The target is a polyketide cyclase from Devosia: MTTDDTVRIEDTLAWRFAGEGRLDPSAPVAASGHIEIARAPEVVWRLLHDVTNWPDIRADVQDVVVLDGGAFTWSAGPIPVRSRFVLTEPGCTLTWCTLAAGLEAVHVYHFEAVGSGTRLDAAESMSGPLAGPAISSAQLQSQIASWLEGIKALAETR

The starting binder is a nanobody (VHH): DVQLVESGGGLVQPGGSLRLSCAASGFSSSVKLLGWFRQAPGKEREFIGAISLSTGSTFYAVSVKGRFTISRDNSKNTLYLQMNSLRPEDTAVYYCAAIVEASDRWLGLFYWGQGTLVTVSS

In silico complex, binder last:
Amino acid sequence: MTTDDTVRIEDTLAWRFAGEGRLDPSAPVAASGHIEIARAPEVVWRLLHDVTNWPDIRADVQDVVVLDGGAFTWSAGPIPVRSRFVLTEPGCTLTWCTLAAGLEAVHVYHFEAVGSGTRLDAAESMSGPLAGPAISSAQLQSQIASWLEGIKALAETR
Amino acid sequence: DVQLVESGGGLVQPGGSLRLSCAASGFSSSVKLLGWFRQAPGKEREFIGAISLSTGSTFYAVSVKGRFTISRDNSKNTLYLQMNSLRPEDTAVYYCAAIVEASDRWLGLFYWGQGTLVTVSS
């Protein structure tokens, strides 16, 4: 009998923490960053929530498919990725969880008005067998910074 | 250029053993891990295990822990996967991978071999 051993995203701790709007405190890898974007919070929020924009933020995001219930899939190169939005408060909060290649990730994003623009605070935690060995907290910090710069560039040129 | 060539796949009976090899070349100091993934027909490519080039520590997926062992022969630049107590659900194409740190990629940059087929059946 072939058993489907694919982990359901709803059965993960990452899904629970994303629903609580916080990172997994036991995760071996975690990082955060922020950036100021010269666009209103609702504009930045909607840009990020529309996952079809993600390839324009970072080129390694490919094959985006939007599914029901806030779920979406994409590819990081040849590696399939499954994600699901959990908290979706327009202009304020966006959280999601991600499963890929032996990793579970929690993403917590907050949007705050600063004048006519936005301060975007991003935090991420990662657990699983490759968290640490494949990606350190320092590397994750750099990737968040690059990702935030990509969001800023896209938001400010539209 | 990192190049990876897997070998050692074949047909084996349930309960049997098989040793896969991955000849690796073109390494740079940015390679962090060497590892094994597999892809069964109709399924996504899944993580099997990896070894850190800096520490020698090994990491395994729950589904293979205790049955599979990763080792490396530094003098030959060869990664091995020893598979014991094989089951029909271990049938897949097995890929060797090198994982390189890259700040513009979420999980880093992966280099893959062409794969070697392992079939577990009676």

The site combines a largely nonpolar surface, including target Trp74, Ile79, Leu103 and the loop from Pro129 to Ile135, with polar target residues such as Asp60, Gln139 and Gln143. The nanobody meets it with CDR3, one residue each from CDR1 and CDR2, and several framework residues. Numbering is sequential along each chain and follows no antibody scheme. All structures and outcomes here are computed predictions, not measurements. Each mutant is compared with the working design, the best so far, which at first is the starting nanobody.

## Leu107 and Gly108

Q: What do Leu107→Met and Gly108→Ser do together in CDR3?

A: The mutant underperforms in silico and is set aside. Leu107 rests against target Ile79 and Leu103, whereas methionine keeps only Leu103. Position 108 trades a glancing contact with target Gln143 for one with Ile79, and binder Arg105 and Trp106 each lose a contact. Poorer nonpolar packing may be responsible, but neither substitution can be blamed alone.

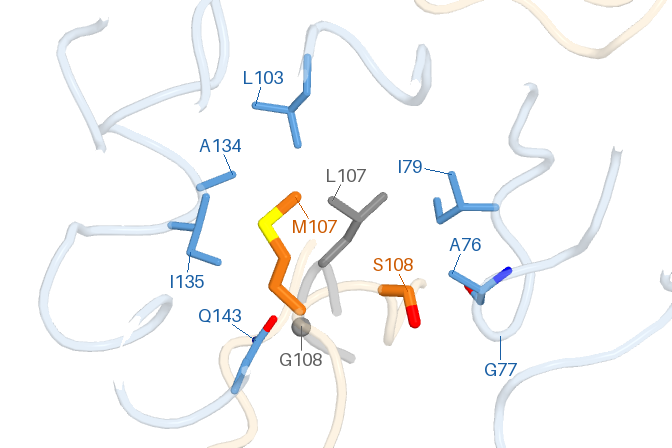
Leu107→Met and Gly108→Ser near target Ile79, Leu103 and Gln143, with old side chains gray, new ones orange and target residues blue. The close-ups each come from a single predicted structure, whose polar contacts are dashed; only those that persist from model to model count as bonds in the text.

## Ser103

Q: How does Ser103→Tyr, which adds an aromatic ring to CDR3, fare?

A: It ranks about the same, so serine stays. Serine only grazes the target helix at Ser142, Gln143 and Ser146, while tyrosine lies against Gln139. The ring seems to be accommodated without net benefit.

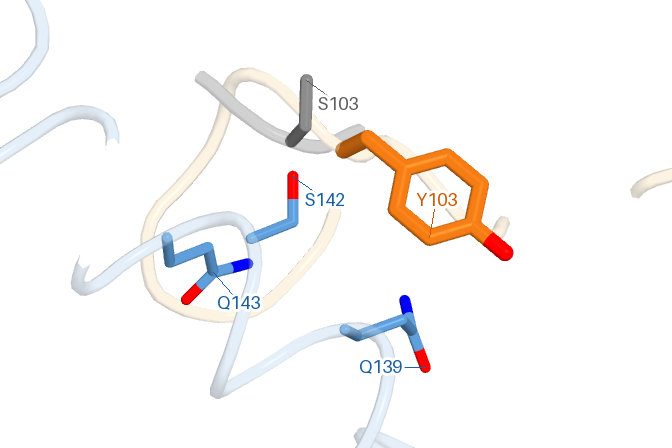
Ser103→Tyr beside target Gln139, Ser142 and Gln143.

## Trp106

Q: What happens with Trp106→Gly in CDR3?

A: Predicted affinity falls. Tryptophan contacts target Trp74, Thr98, Ala100 and Met126 and hydrogen-bonds to Glu124, while its backbone bonds to Asp60 and Gln143. The mutant cannot be placed reliably, so lost packing and a looser loop are only likely explanations.

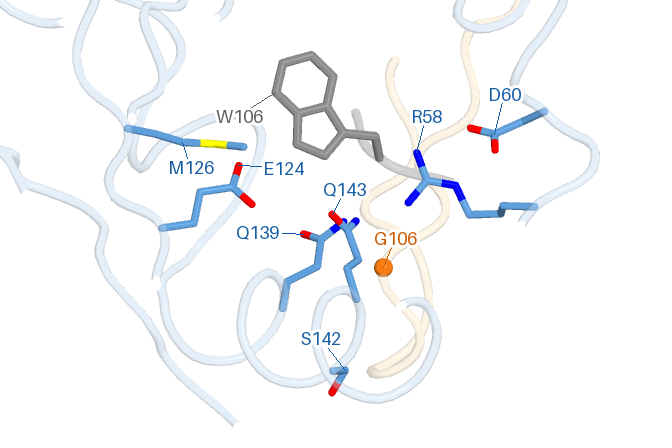
Trp106→Gly, laid onto the earlier design's pose, near target Asp60, Glu124, Met126 and Gln143.

## Phe110

Q: What is the effect of Phe110→Leu, late in CDR3?

A: The substitution is predicted to be harmful. Phenylalanine sits against target Ile79, and the mutant's binding position is uncertain. A broad ring may cover this nonpolar spot better than leucine can.

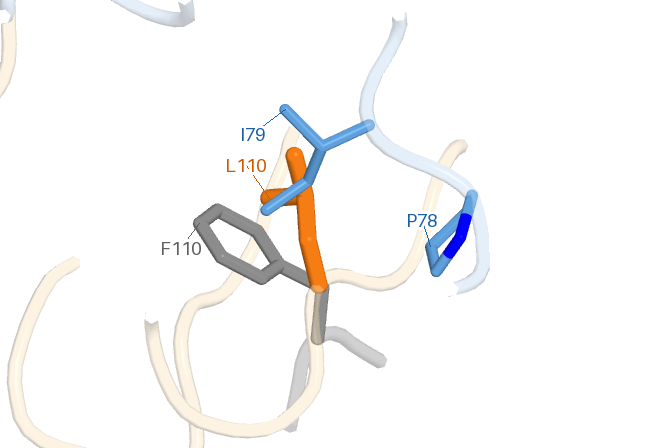
Phe110→Leu beside target Pro78 and Ile79.

## Arg105

Q: Arg105→Val removes a positive charge from CDR3. What follows?

A: Predicted affinity hardly moves, and arginine is retained. Both residues touch target Asp60 and make a backbone hydrogen bond to Gln143, which suggests that the charge contributes little.

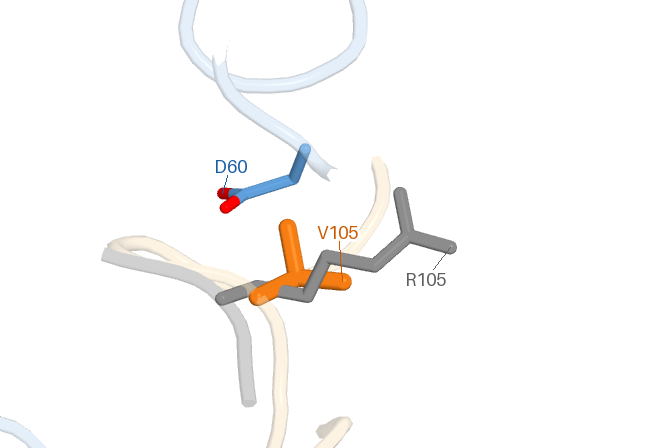
Arg105→Val beside target Asp60.

## Phe59

Q: How does Phe59→Tyr in CDR2 compare?

A: It outperforms the working design in silico and is carried forward. Either ring lies against target Pro133, a common pairing of an aromatic with proline. Elsewhere, binder Trp106 loses its bond to target Glu124, and binder Leu107 its contact with Ile79. These contacts do not explain the gain.

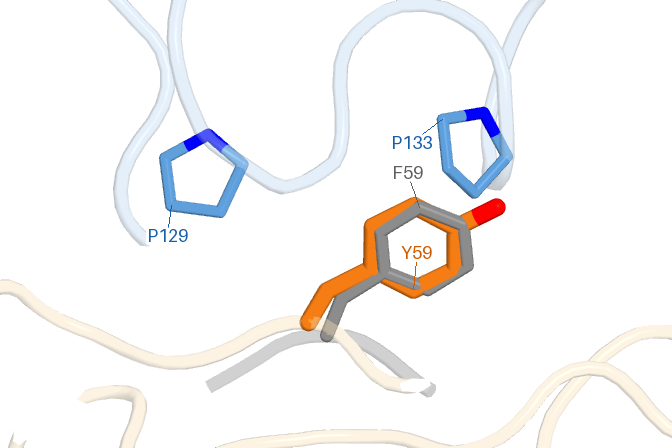
Phe59→Tyr beside target Pro129 and Pro133.

## Leu33

Q: With Tyr59 in place, what does Leu33→Gly do in CDR1?

A: The mutant ranks far worse. Leucine nestles against target Pro133 and Ala134, and glycine has no side chain to offer them. No dependable complex emerges, but losing nonpolar cover on this loop is a plausible cause.

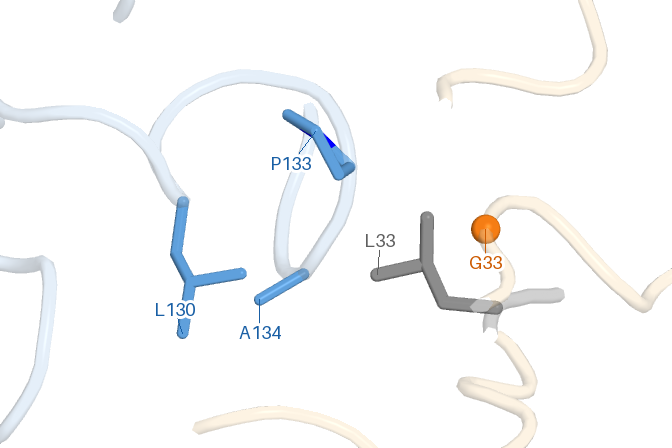
Leu33→Gly near target Leu130, Pro133 and Ala134.

## Phe110 alongside Tyr59

Q: How does Phe110→Leu fare now that the binder carries Tyr59?

A: It is again inferior by the score. Leucine does reach target Ile79, as phenylalanine does, and binder Leu107 regains that contact, but binder Trp106 loses its backbone bond to target Asp60. Simply touching Ile79 appears insufficient, so the ring's size or shape may matter.

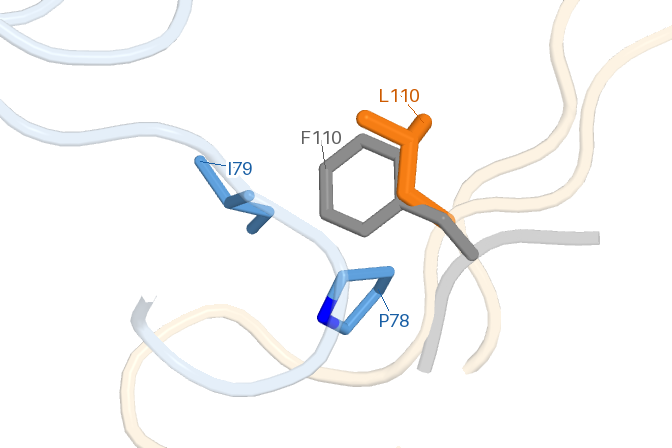
Phe110→Leu with target Pro78 and Ile79.

## Trp106 revisited

Q: What comes of Trp106→Ile?

A: It is predicted to be harmless but no better, so tryptophan stays. In the working design, Trp106's only clear contact is a backbone bond to target Asp60. Isoleucine keeps it, adds another to Gln143, and contacts target Arg58, Trp74 and Ala76. Given the glycine result, this position seems to need a hydrophobic side chain, though not necessarily a ring.

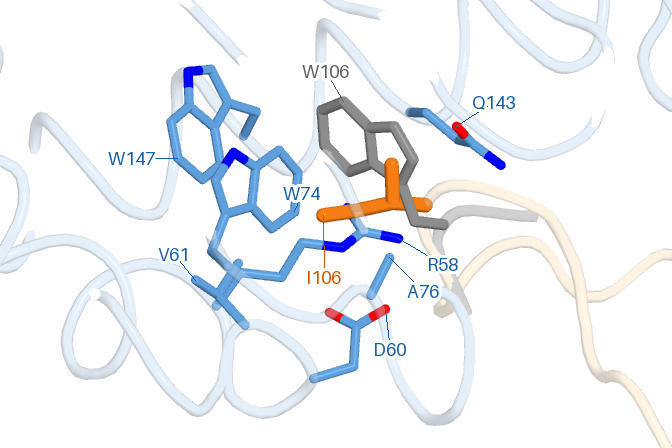
Trp106→Ile among target Arg58, Asp60, Trp74, Ala76 and Gln143.

## Phe110 and branching

Q: Where does Phe110→Val rank?

A: It ranks far worse than the working design. The ring that meets target Ile79 is gone, and the mutant has no trustworthy placement. Valine is smaller than leucine and costs more, consistent with a need for reach and nonpolar area.

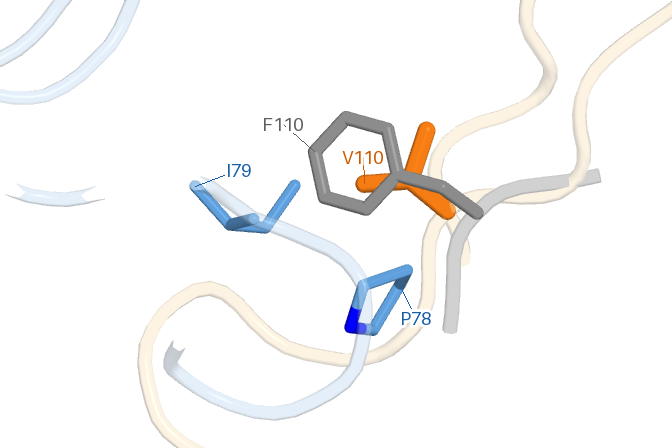
Phe110→Val beside target Pro78 and Ile79.

## Gly108

Q: What does Gly108→Pro do in CDR3?

A: Predicted affinity rises, and Pro108 joins Tyr59 in the working design. Glycine has no consistent partner, whereas proline fits against target Ala134 and Ile135. Binder Ala102 also gains a backbone-to-backbone hydrogen bond with Ala134, a contact with Ile135 and a backbone bond to Gln139, although binder Lys32, Lys43 and Leu107 each lose an interaction. Proline probably both adds nonpolar surface and holds the loop in a suitable shape.

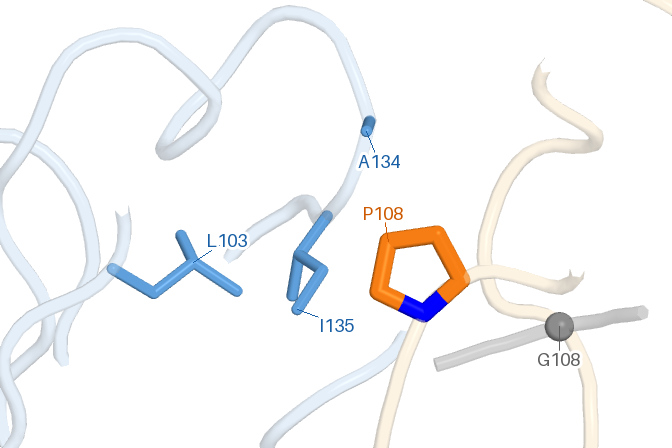
Gly108→Pro near target Leu103, Ala134 and Ile135.

## Leu33 and Tyr59

Q: What results from combining Leu33→Ile with Tyr59→Phe?

A: The pair underperforms in silico by a wide margin and is not kept. Isoleucine preserves leucine's contacts with target Pro133 and Ala134, and phenylalanine keeps Pro133 while adding Pro129. Binder Trp106 and Leu107 lose contact with target Gln143 and Ala100, respectively, but the contacts hardly explain so large a drop. Undoing the earlier tyrosine gain may contribute; isoleucine's share is unknown.

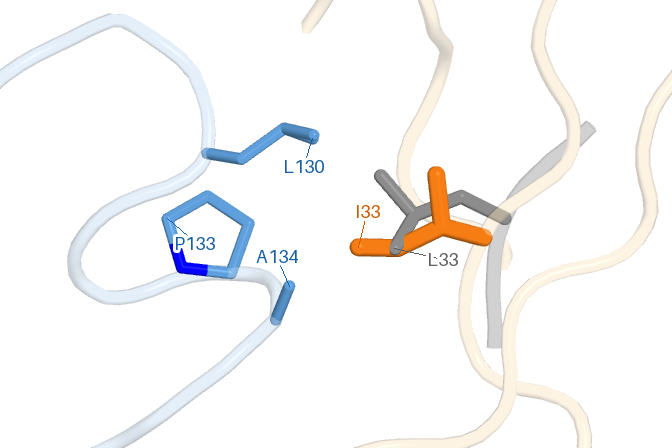
Leu33→Ile near target Leu130, Pro133 and Ala134.

## Arg105 alongside Pro108

Q: How does Arg105→Thr compare?

A: The two designs are about level, and arginine remains. Arg105 now only brushes target Arg58, Asp60 and Gln143. Threonine bonds to Gln143 through its backbone, an interaction that needs no particular side chain.

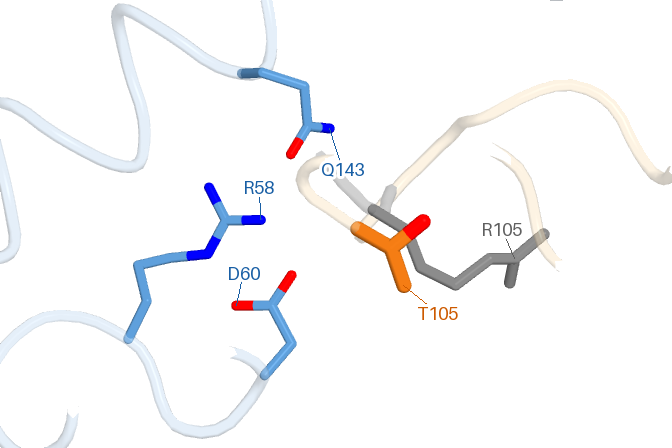
Arg105→Thr near target Arg58, Asp60 and Gln143.

## Tyr59

Q: What is the effect of Tyr59→Trp?

A: This mutant is inferior by the score. Tryptophan keeps tyrosine's contact with target Pro133 and adds Pro129. Meanwhile binder Pro108 loses target Ile135, and binder Trp106 exchanges contact with Arg58 for a backbone bond to Gln143. The larger ring may shift how CDR3 sits.

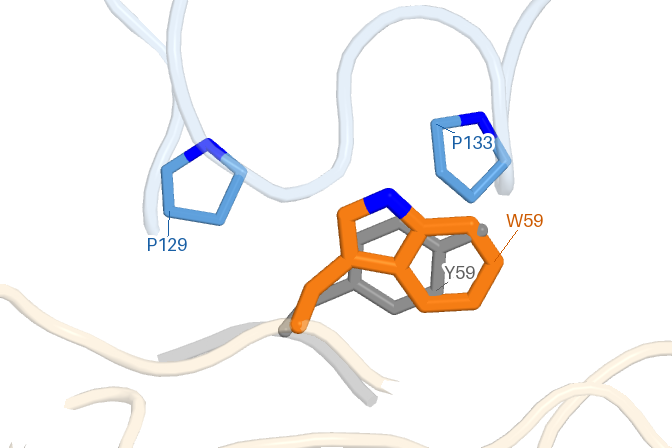
Tyr59→Trp beside target Pro129 and Pro133.

## Arg105 and charge

Q: Arg105→Lys preserves the positive charge. How does it fare?

A: Predicted affinity is essentially unchanged, so lysine is not adopted. It replaces arginine's faint contacts with packing against target Asp60 and a backbone bond to Gln143, while binder Ala102 loses its hold on target Ala134 and Ile135. Like valine and threonine, it points to a tolerant position.

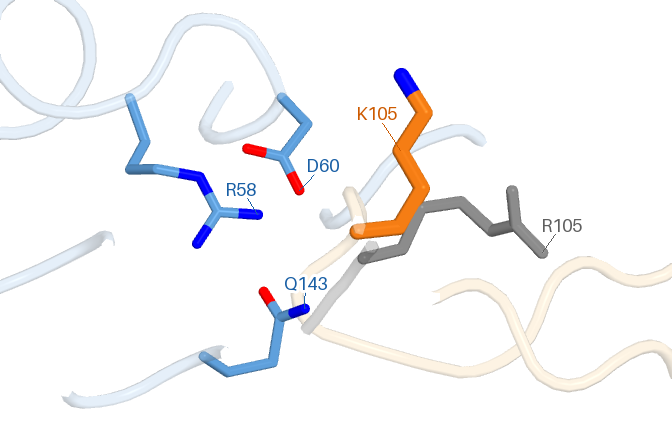
Arg105→Lys near target Arg58, Asp60 and Gln143.

## Ser103 and Trp106

Q: What happens when Ser103→Gly accompanies Trp106→Ile?

A: The combination is predicted to be helpful, and both enter the working design. Glycine keeps serine's backbone bond to target Gln143. Isoleucine retains tryptophan's contacts with target Arg58 and Trp74 and adds packing against Asp60 and Ala76, giving up Gln143, Trp147 and the backbone bond to Asp60. Isoleucine alone is neutral in an earlier design lacking Pro108, so the gain could come from either substitution or both.

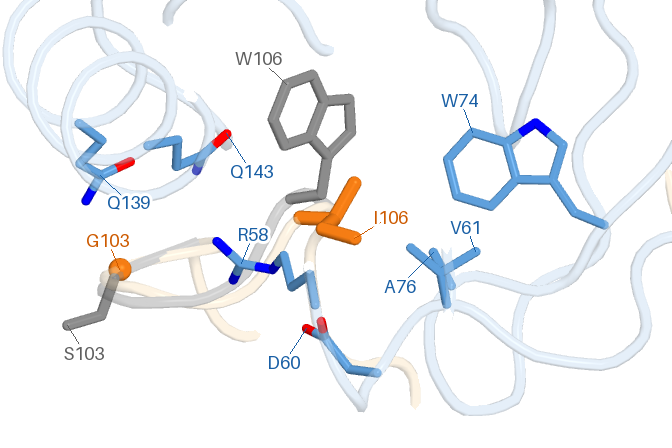
Ser103→Gly and Trp106→Ile among target Arg58, Asp60, Trp74, Ala76 and Gln143.

## Gly103

Q: What does Gly103→His do?

A: Predicted affinity falls sharply, and glycine stays. The backbone bond to target Gln143 disappears, leaving histidine just skimming Gln139 and Gln143, and binder Ile106 loses target Ala76 while gaining a backbone bond to Asp60. Tyrosine is tolerated here in the starting design, so size alone is an unlikely cause; the loop with Pro108 and Ile106 may be less accommodating.

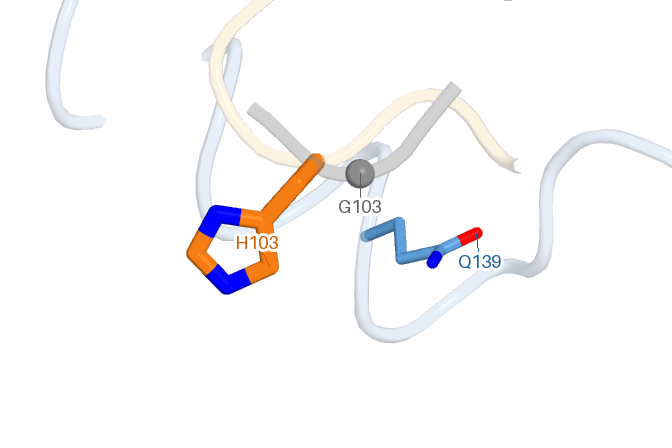
Gly103→His beside target Gln139.

## What this target wants

The best design carries Phe59→Tyr, Ser103→Gly, Trp106→Ile and Gly108→Pro. It ranks far better than the start, and its interface is predicted with confidence.

Its sequence is: DVQLVESGGGLVQPGGSLRLSCAASGFSSSVKLLGWFRQAPGKEREFIGAISLSTGSTYYAVSVKGRFTISRDNSKNTLYLQMNSLRPEDTAVYYCAAIVEAGDRILPLFYWGQGTLVTVSS

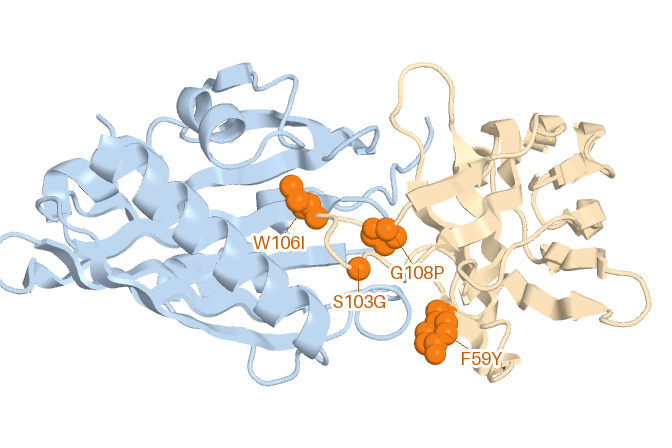
The whole final complex, with the target pale blue, the binder pale orange and side chains that differ from the start as orange spheres.

The predictions favor well-fitted nonpolar cover of the target's Pro129 to Ile135 loop, supplied by binder Leu33, Tyr59 and Pro108, alongside framework Phe47. They also favor phenylalanine at binder position 110, which in the final model spans target Ile79, Ala101 and Leu130, and a hydrophobic side chain at 106, facing target Trp74 and Ala76.

Much of the modelled polar contact comes from the backbone of binder residues 102 to 105, which bonds to target Ala134, Gln143 and Arg58. Here the favored loop pairs Gly103 with Ile106, while position 105 accepts varied side chains. Binder Lys43 and Glu44 form salt bridges with target Asp4 and Arg82, though their value is untested.

The predictions argue against glycine at binder position 33 or 106, smaller aliphatic residues at 110, tryptophan at 59 and histidine at 103 in the final loop, as well as the pairs Met107 with Ser108 and Ile33 with Phe59.